# Refining a nanobody against a hemerythrin-like protein

The target is a hemerythrin-like metal-binding domain protein from Bacillota.

Target sequence: MAYTLTSDLVTNNSMIDTQHKQLFDAINTLLEACSKGQGRAEIGKTLDFLSKYVDKHFSDEERLQRQYAYPEYEKHHKFHEEYKKTIRELQQELNQNGANIALVAKVNTAIGGWLVNHIKREDLKMAQYIREHQK

Starting nanobody, numbered sequentially like the target: EVQLVESGGGLVQAGGSLRLSCAASGFTGSDILMTWYRQAPGKEREWVAAINDDGVTSYADSVKGRFTISRDNSKNTVYLQMNSLKPEDTAVYYCNVRFRSRSGRNESYWGQGTQVTVSS

Folding the sequences together gives this model.
């Protein structure tokens, strides 16, 4: 399954949209590695990259929110912390059990699907607020 | 150690005014955001107003035009001027600070709250 930055996910904030595209590319790379039956070490490297990029993206996004005194900063931060926790749990599951059907299902629902919904429900709203309060 | 101390709460008649203060100390960081929240009995904590390092402010719709958030950069103190108070403004008011630490981490701290009671 391939995740792409479809028009309904575009925030029109260039940093955010660029980083969302990079997140989708990382998720797709992880799913492809699993589909090809790559070993635990290679899949682990891909998941580690996703984890580090997620940390960077959320930090950048939250800094932008502080710069604009975004009203829903606390709610947004809590969602970000939940996602990072889910990724850490996925890293542990890979290390213990290897890549299997259950792991792939979790990547699609809890990582890929969650991110799509988060962008639709929260990031579009944030980007709109920022546009309305620029300058 | 980070401390936030709210003050200025009290009992006031509907239509009256109060000025809350939040004195923040014990932190060093950048990209500072200070926020007032409130929580009425039996309700969830509600965002009220925020102000950042650059003086950018934001307000909940329920308080726009009645409340003004401001800050004194020299004292790391944030104020909430509350005018035209209504009984539904009755709540414990909490101050929160968020900032980026010198190590690059996002930090968040809460005060203990100050009670505001608006009687009819």
């Amino acid at each position: 399954m391939a995740y792409t930055l479809t028009s309904d996910l575009v925030t029109n904030n260039s940093m955010i949209d660029t980083q969302h595209k990079q997140l989708f590319d990382a998720i797709n790379t992880l799913l492809e590695a699993c589909s090809k039956g790559q070993g635990r070490a290679e899949i682990g490297k891909t998941l580690d990259f996703l984890s580090k990029y997620v940390d960077k993206h959320f930090s950048d996004e939250e800094r932008l929110q502080r710069q604009y005194a975004y009203p829903e900063y606390e709610k947004h931060h809590k969602f970000h912390e939940e996602y990072k926790k889910t990724i850490r749990e996925l890293q542990q599951e890979l290390n213990q059990n290897g890549a299997n059907i259950a792991l792939v299902a979790k990547v699609n629902t809890a990582i890929g699907g969650w991110l799509v919904n988060h962008i639709k429900r929260e990031d579009l709203k944030m980007a709109q607020y920022i546009r309305e309060h620029q300058k | 150690e980070v401390q936030l101390v709210e003050s200025g709460g009290g009992l006031v008649q509907a239509g009256g005014s109060l000025r809350l203060s939040c004195a923040a100390s014990g932190f060093t960081g950048s990209d500072i955001l200070m926020t007032w929240y409130r929580q009425a009995p039996g309700k969830e904590r509600e965002w009220v107003a925020a102000i950042n390092d650059d003086g950018v402010t934001s307000y909940a719709d329920s308080v726009k035009g009645r409340f003004t958030i401001s800050r004194d950069n020299s004292k790391n103190t944030v104020y909430l001027q509350m005018n035209s108070l209504k009984p539904e403004d009755t709540a414990v008011y909490y101050c929160n600070v968020r900032f980026r630490s010198r190590s690059g981490r996002n930090e968040s701290y809460w005060g203990q709250g100050t009670q505001v009671t608006v009687s009819s």

All structures and binding effects described here are computed predictions, and none has been measured.

## CDR2 and CDR3 across the target's helices

Step 1, S58N+R98K, is predicted to improve binding greatly. In the binder's CDR2, Asn58 keeps the hydrogen bond that serine made to the backbone of target Ala69, and its longer amide also reaches target Tyr129. In CDR3, Lys98 preserves arginine's salt bridge to target Glu74 and its packing on Tyr73, while also lying against Glu74 and His77. Binder Leu33 gains contact with target Tyr73, though framework Trp47 loses a hydrogen bond to the backbone of target Pro71. Either substitution could account for the gain, and both are carried forward.

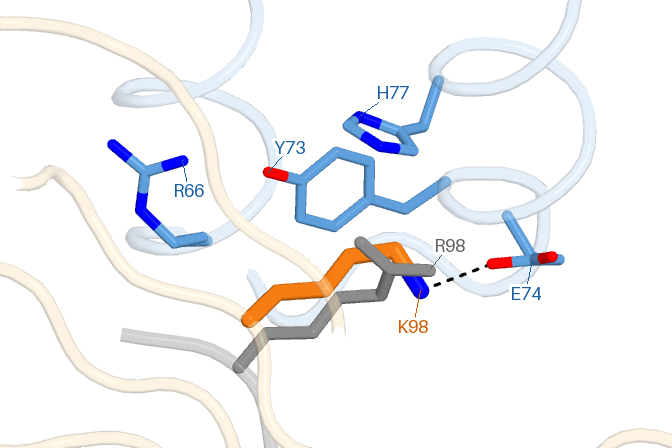
R98K beside target Arg66, Tyr73, Glu74 and His77, with the old side chain gray, the new one orange and target residues blue. These views use one predicted model apiece and draw its polar contacts as dashes; some don't hold up in repeat predictions, and the text doesn't count them.

Step 2 introduces L33E+R100D+N106Y and ranks far worse. The binder no longer has a reliable modelled position, so only the old contacts offer clues. Glutamate puts a charge where Leu33, in CDR1, rested on target Arg66, Ala69 and Tyr73. A bulky tyrosine replaces Asn106, which hydrogen-bonded to target Glu62 and Arg66. Either could outweigh any benefit of removing the binder's Arg100 from beside the similarly charged target Arg63.

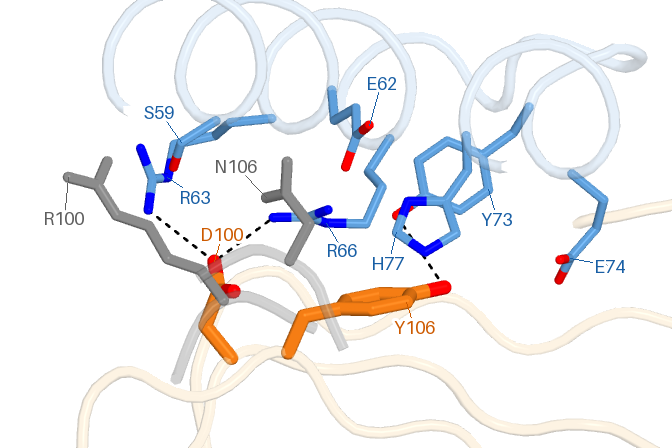
N106Y and R100D with target Ser59, Glu62, Arg63, Arg66 and Glu74.

With V56L+R100Y in step 3, predicted binding is sharply reduced. CDR2's Val56 only grazed target Gln67, whereas leucine leans on Tyr68, and the binder's Tyr100 packs against Arg63 without repelling it. However, binder Leu33 loses target Tyr73, and Lys98 no longer packs on Glu74 and His77. The larger side chains may gain their contacts at the expense of the fit elsewhere.

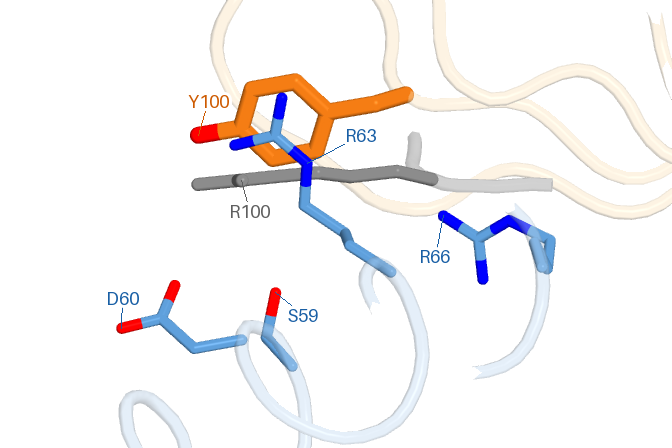
R100Y near target Ser59, Asp60, Arg63 and Arg66.

Step 4, F99L+G104H, is predicted to be very damaging. The binder docks differently, and neither new residue keeps a steady hold on the target. Previously, its Phe99 brushed target Arg66, and the backbone of Gly104 hydrogen-bonded to target Ser59. Glycine allows backbone angles that other residues resist, so CDR3 may depend on it, on the ring at 99, or on both for its shape.

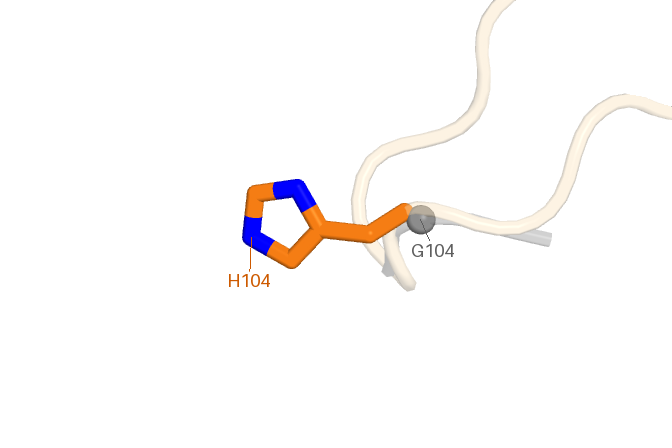
G104H, with the old binder laid onto the new pose and no target residue close enough to draw.

In step 5, F99Y+N106S is predicted to bind more tightly. The binder's Tyr99 touches target Arg66 as lightly as phenylalanine did. Its Ser106 retains the hydrogen bonds to target Glu62 and Arg66 but gives up asparagine's bond to the backbone of Phe58. A small hydroxyl seems sufficient beside these charges, though the contacts do not explain the gain. Both substitutions join the best design so far.

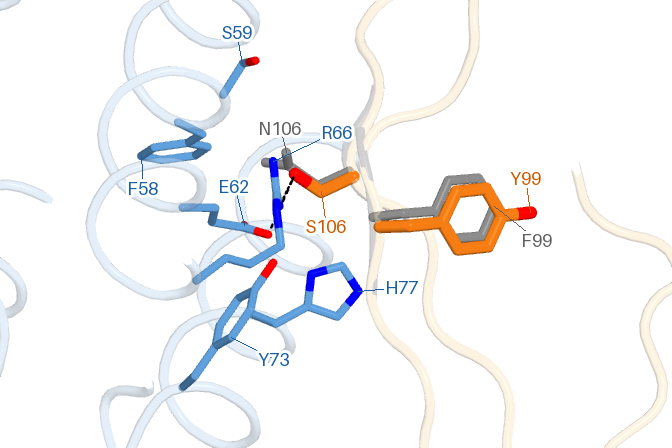
N106S and F99Y with target Phe58, Ser59, Glu62 and Arg66.

## Around target Arg63, Arg66 and Ala69

L33W+N58K, step 6, is predicted to impair binding severely, and no dependable arrangement of the complex emerges. Tryptophan may be too large for the space binder Leu33 fills between target Arg66, Ala69 and Tyr73. Lysine, long and charged, is unlikely to reproduce binder Asn58's hydrogen bonds to target Ala69 and Tyr129.

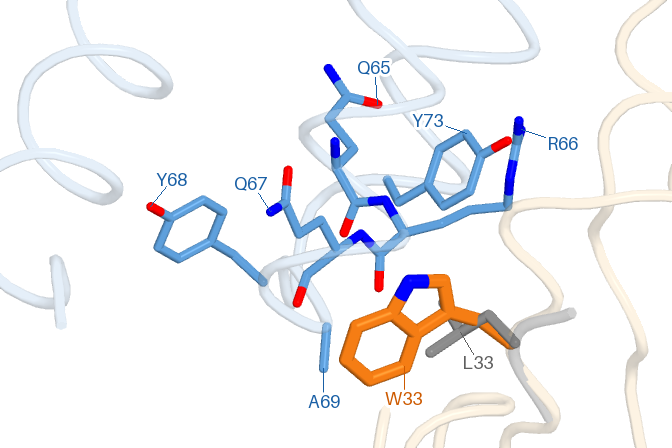
L33W laid onto the earlier pose, among target Arg66, Tyr68, Ala69 and Tyr73.

Step 7 tries D31G+R100E, and predicted binding is essentially unchanged. The binder's Glu100 replaces repulsion with salt bridges to target Arg63 and Arg66. In CDR1, Gly31 keeps the backbone hydrogen bond to Arg66 but forfeits aspartate's packing there and its salt bridge to Arg63. Gain and loss plausibly cancel, and neither substitution is kept.

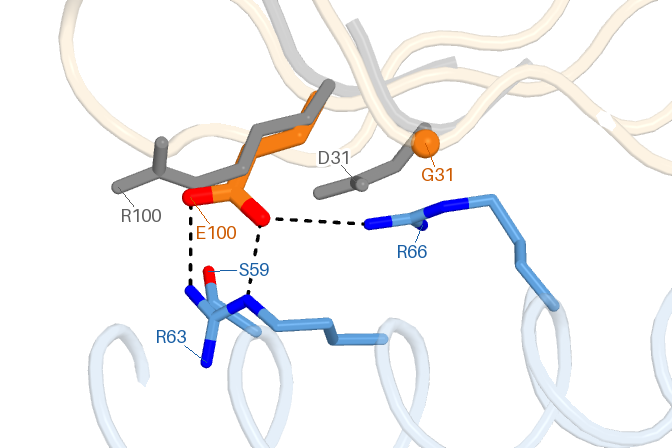
D31G and R100E facing target Ser59, Arg63 and Arg66.

Step 8, D31E+Y99L, ranks much worse. The binder shifts to another pose, in which neither position has a lasting target contact. Glutamate preserves the charge of its Asp31, yet the links to target Arg63 and Arg66 disappear. As in step 4, leucine at 99 accompanies a changed pose, hinting that the ring supports CDR3 despite having little target contact.

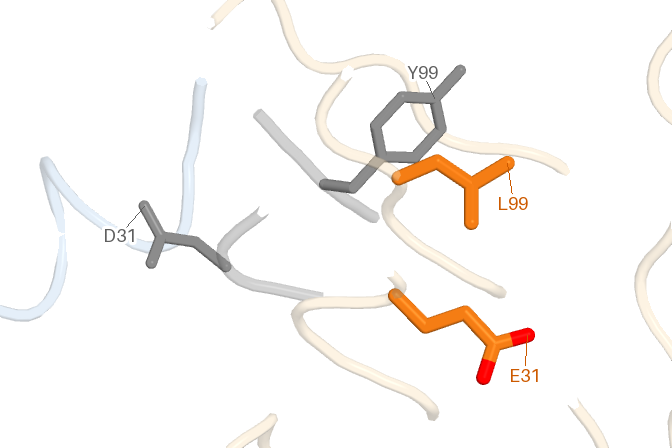
D31E and Y99L, with the old binder laid onto the new pose and no target residue within drawing range.

For L33I+G104L+S106D in step 9, predicted binding falls steeply, and the binder's placement becomes uncertain. Isoleucine branches closer to the backbone than Leu33 and may fit its niche poorly. Leucine removes the flexibility of binder Gly104, and aspartate brings a negative charge to where Ser106 bonded to the negative target Glu62. Their individual effects cannot be separated.

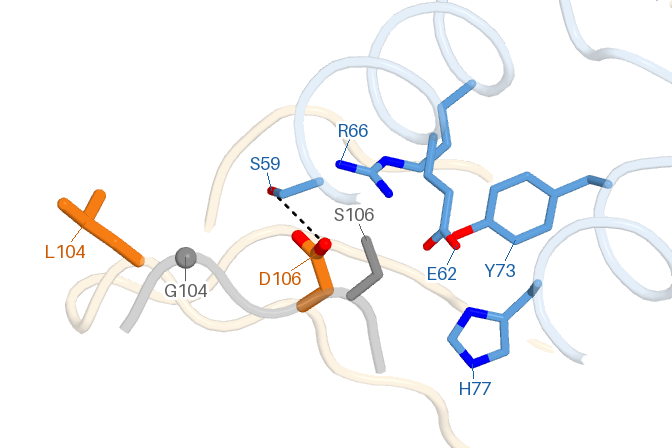
S106D and G104L near target Ser59, Glu62 and Arg66.

Step 10, Y99W+R100G, is predicted to bind more weakly. The binder's Trp99 and Gly100 only skim target Arg66. Glycine ends the repulsion with Arg63 but supplies no attraction. Packing is also lost between binder Asp31, Leu33 and Lys98 and target Arg66, Tyr73 and His77, respectively, suggesting a looser fit.

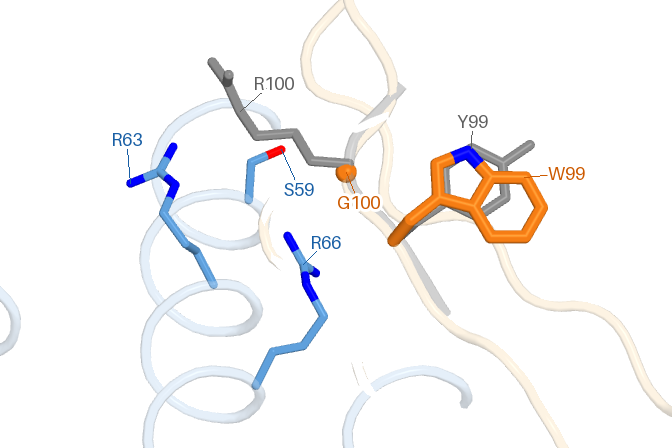
R100G and Y99W beside target Ser59, Arg63 and Arg66.

Step 11 combines D31Y+L33F+N58L and is predicted to be highly damaging, leaving no trustworthy pose. Binder Leu58 resembles asparagine in size but has no polar group for target Ala69's backbone or Tyr129. The new CDR1 rings may crowd target Arg66, and tyrosine cannot replace Asp31's salt bridge to Arg63.

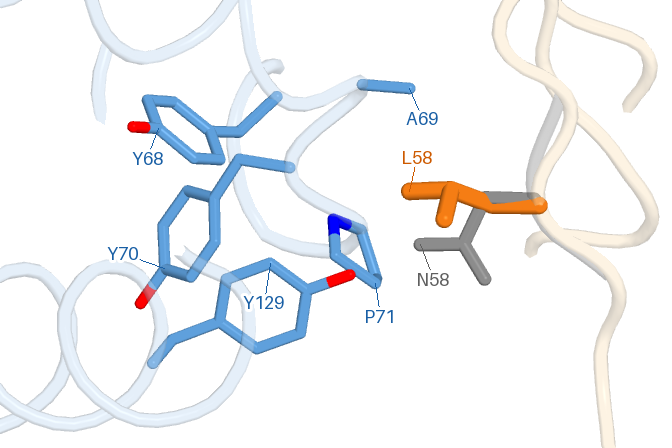
N58L laid onto the earlier pose, near target Tyr68, Ala69, Pro71 and Tyr129.

## Target Tyr73 to His77 and the neighboring helix

With L33Q+K98H, step 12 ranks far worse. The binder moves to a different surface, where its Gln33 hydrogen-bonds to target Thr18 and the backbone of Ser14, and its His98 rests on Met15. Leu33 and Lys98 both packed on target Tyr73, so changing them together may release that anchor. New contacts alone are no evidence of a better design.

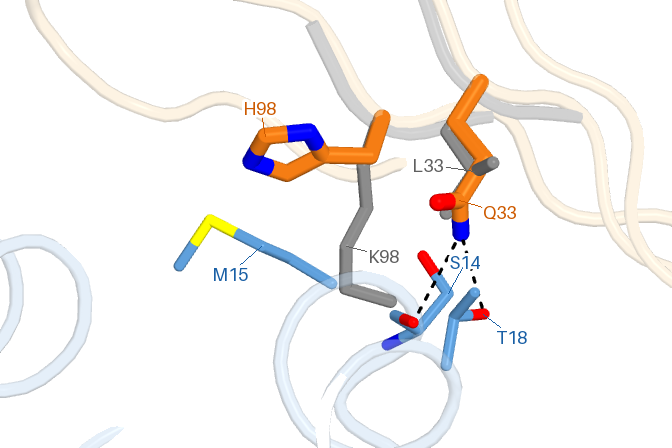
L33Q and K98H near target Ser14, Met15 and Thr18, with the old binder laid onto the new pose.

Step 13, N52Y+R100K+R105Y, greatly reduces predicted binding, and the complex cannot be modelled with confidence. CDR2's Asn52 hydrogen-bonded to the backbone of target Arg66 and Gln67, a close fit that tyrosine probably cannot match. Binder Lys100 retains the positive charge that faced target Arg63. Replacing binder Arg105 removes a like charge near target Lys84, but any benefit is hidden.

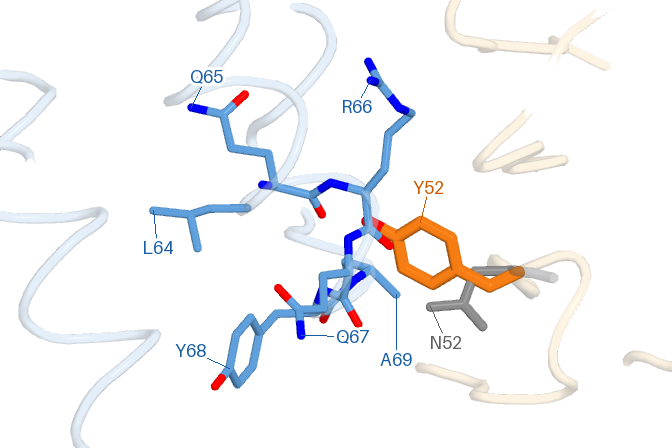
N52Y laid onto the earlier pose, beside target Gln65, Arg66, Gln67 and Ala69.

D31Y+K98F in step 14 is predicted to impair binding heavily, again without a convincing pose. The binder gives up Asp31's salt bridge to target Arg63 and Lys98's to Glu74. Rigid rings may also be hard to accommodate where those side chains packed against target Arg66 and Tyr73.

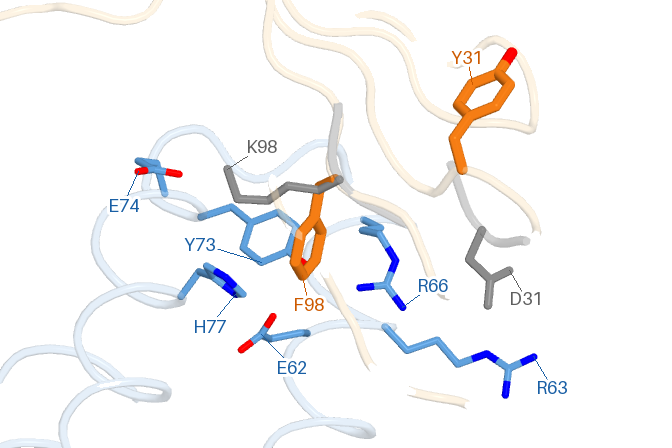
K98F and D31Y laid onto the earlier pose, with target Arg63, Arg66, Tyr73, Glu74 and His77.

Step 15, Y99V+S108A, is predicted to bind far more weakly. The binder adopts another pose, with neither new residue settled against the target. Its Ser108, in CDR3, had rested on target His77, and Tyr99 had just reached Arg66. Every aliphatic residue tried at 99 has now coincided with a changed pose, although always alongside another substitution.

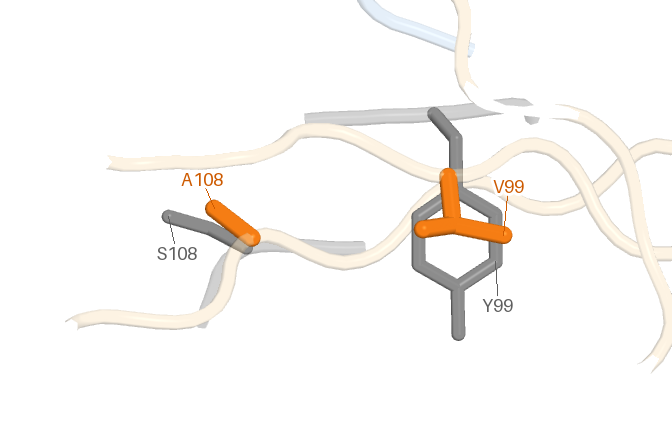
S108A and Y99V, with the old binder laid onto the new pose and no target residue near enough to show.

Step 16 makes D31S+K98A+R100E, which is predicted to be advantageous. The binder's Glu100 again forms salt bridges with target Arg63 and Arg66. Ser31 loses aspartate's bridge to Arg63 but keeps the backbone bond to Arg66 and adds a side-chain hydrogen bond that glycine could not offer in step 7. Ala98 still packs on target Tyr73, while binder Ser108 now hydrogen-bonds to Glu74, perhaps offsetting the lost lysine salt bridge. That bridge thus appears dispensable, which points toward side-chain shape as a problem in step 14. All three substitutions are kept, with no way to credit one alone.

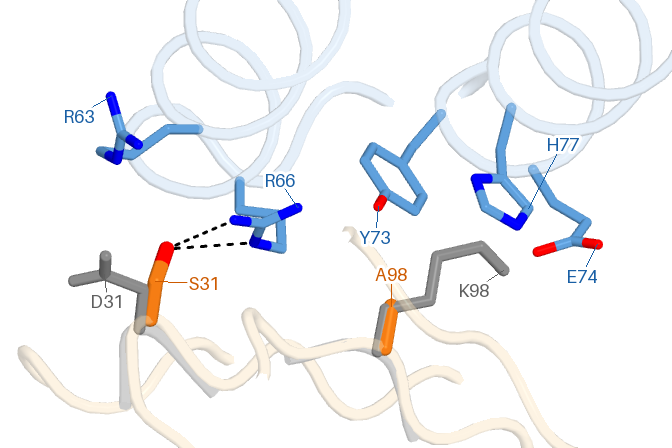
K98A and D31S with target Arg63, Arg66, Tyr73, Glu74 and His77.

## The interface as a whole

The best design overall carries D31S+S58N+K98A+F99Y+R100E+N106S, with Ala98 standing where the starting design had arginine. It ranks far better than the start, and its interface is predicted with confidence.

Final nanobody: EVQLVESGGGLVQAGGSLRLSCAASGFTGSSILMTWYRQAPGKEREWVAAINDDGVTNYADSVKGRFTISRDNSKNTVYLQMNSLKPEDTAVYYCNVAYESRSGRSESYWGQGTQVTVSS

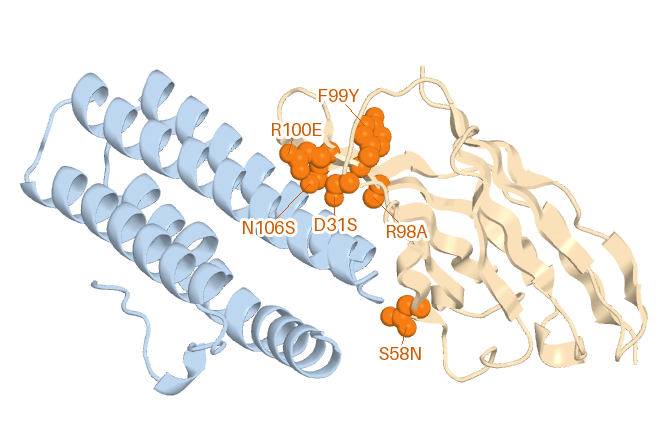
The whole final complex, with the target pale blue, the binder pale orange and side chains that differ from the start as orange spheres.

The predictions favor a binder that surrounds target Arg66 with compact polar residues: Ser31, Asn52 against the backbone, and Ser106, which also bonds to Glu62. Glutamate at binder position 100 complements target Arg63 and Arg66, though it improved the ranking only together with Ser31 and Ala98. Binder Asn58 suits the backbone of target Ala69 and the hydroxyl of Tyr129.

For packing, they favor binder Leu33 against target Arg66, Ala69 and Tyr73, with alanine or lysine at 98 beside Tyr73. Framework Trp47 and Trp110 rest on target Pro71 and Glu74, and binder Ser108 engages Glu74 and His77. CDR3 appears to need tyrosine or phenylalanine at 99, and glycine at 104 next to target Ser59.

Because substitutions always came in groups, what to avoid is inferred from recurring patterns. The predictions disfavor replacing binder Leu33 or Gly104, placing rings at 31, 52, 98 or 106, removing the amide at 58, and putting an aliphatic side chain at 99.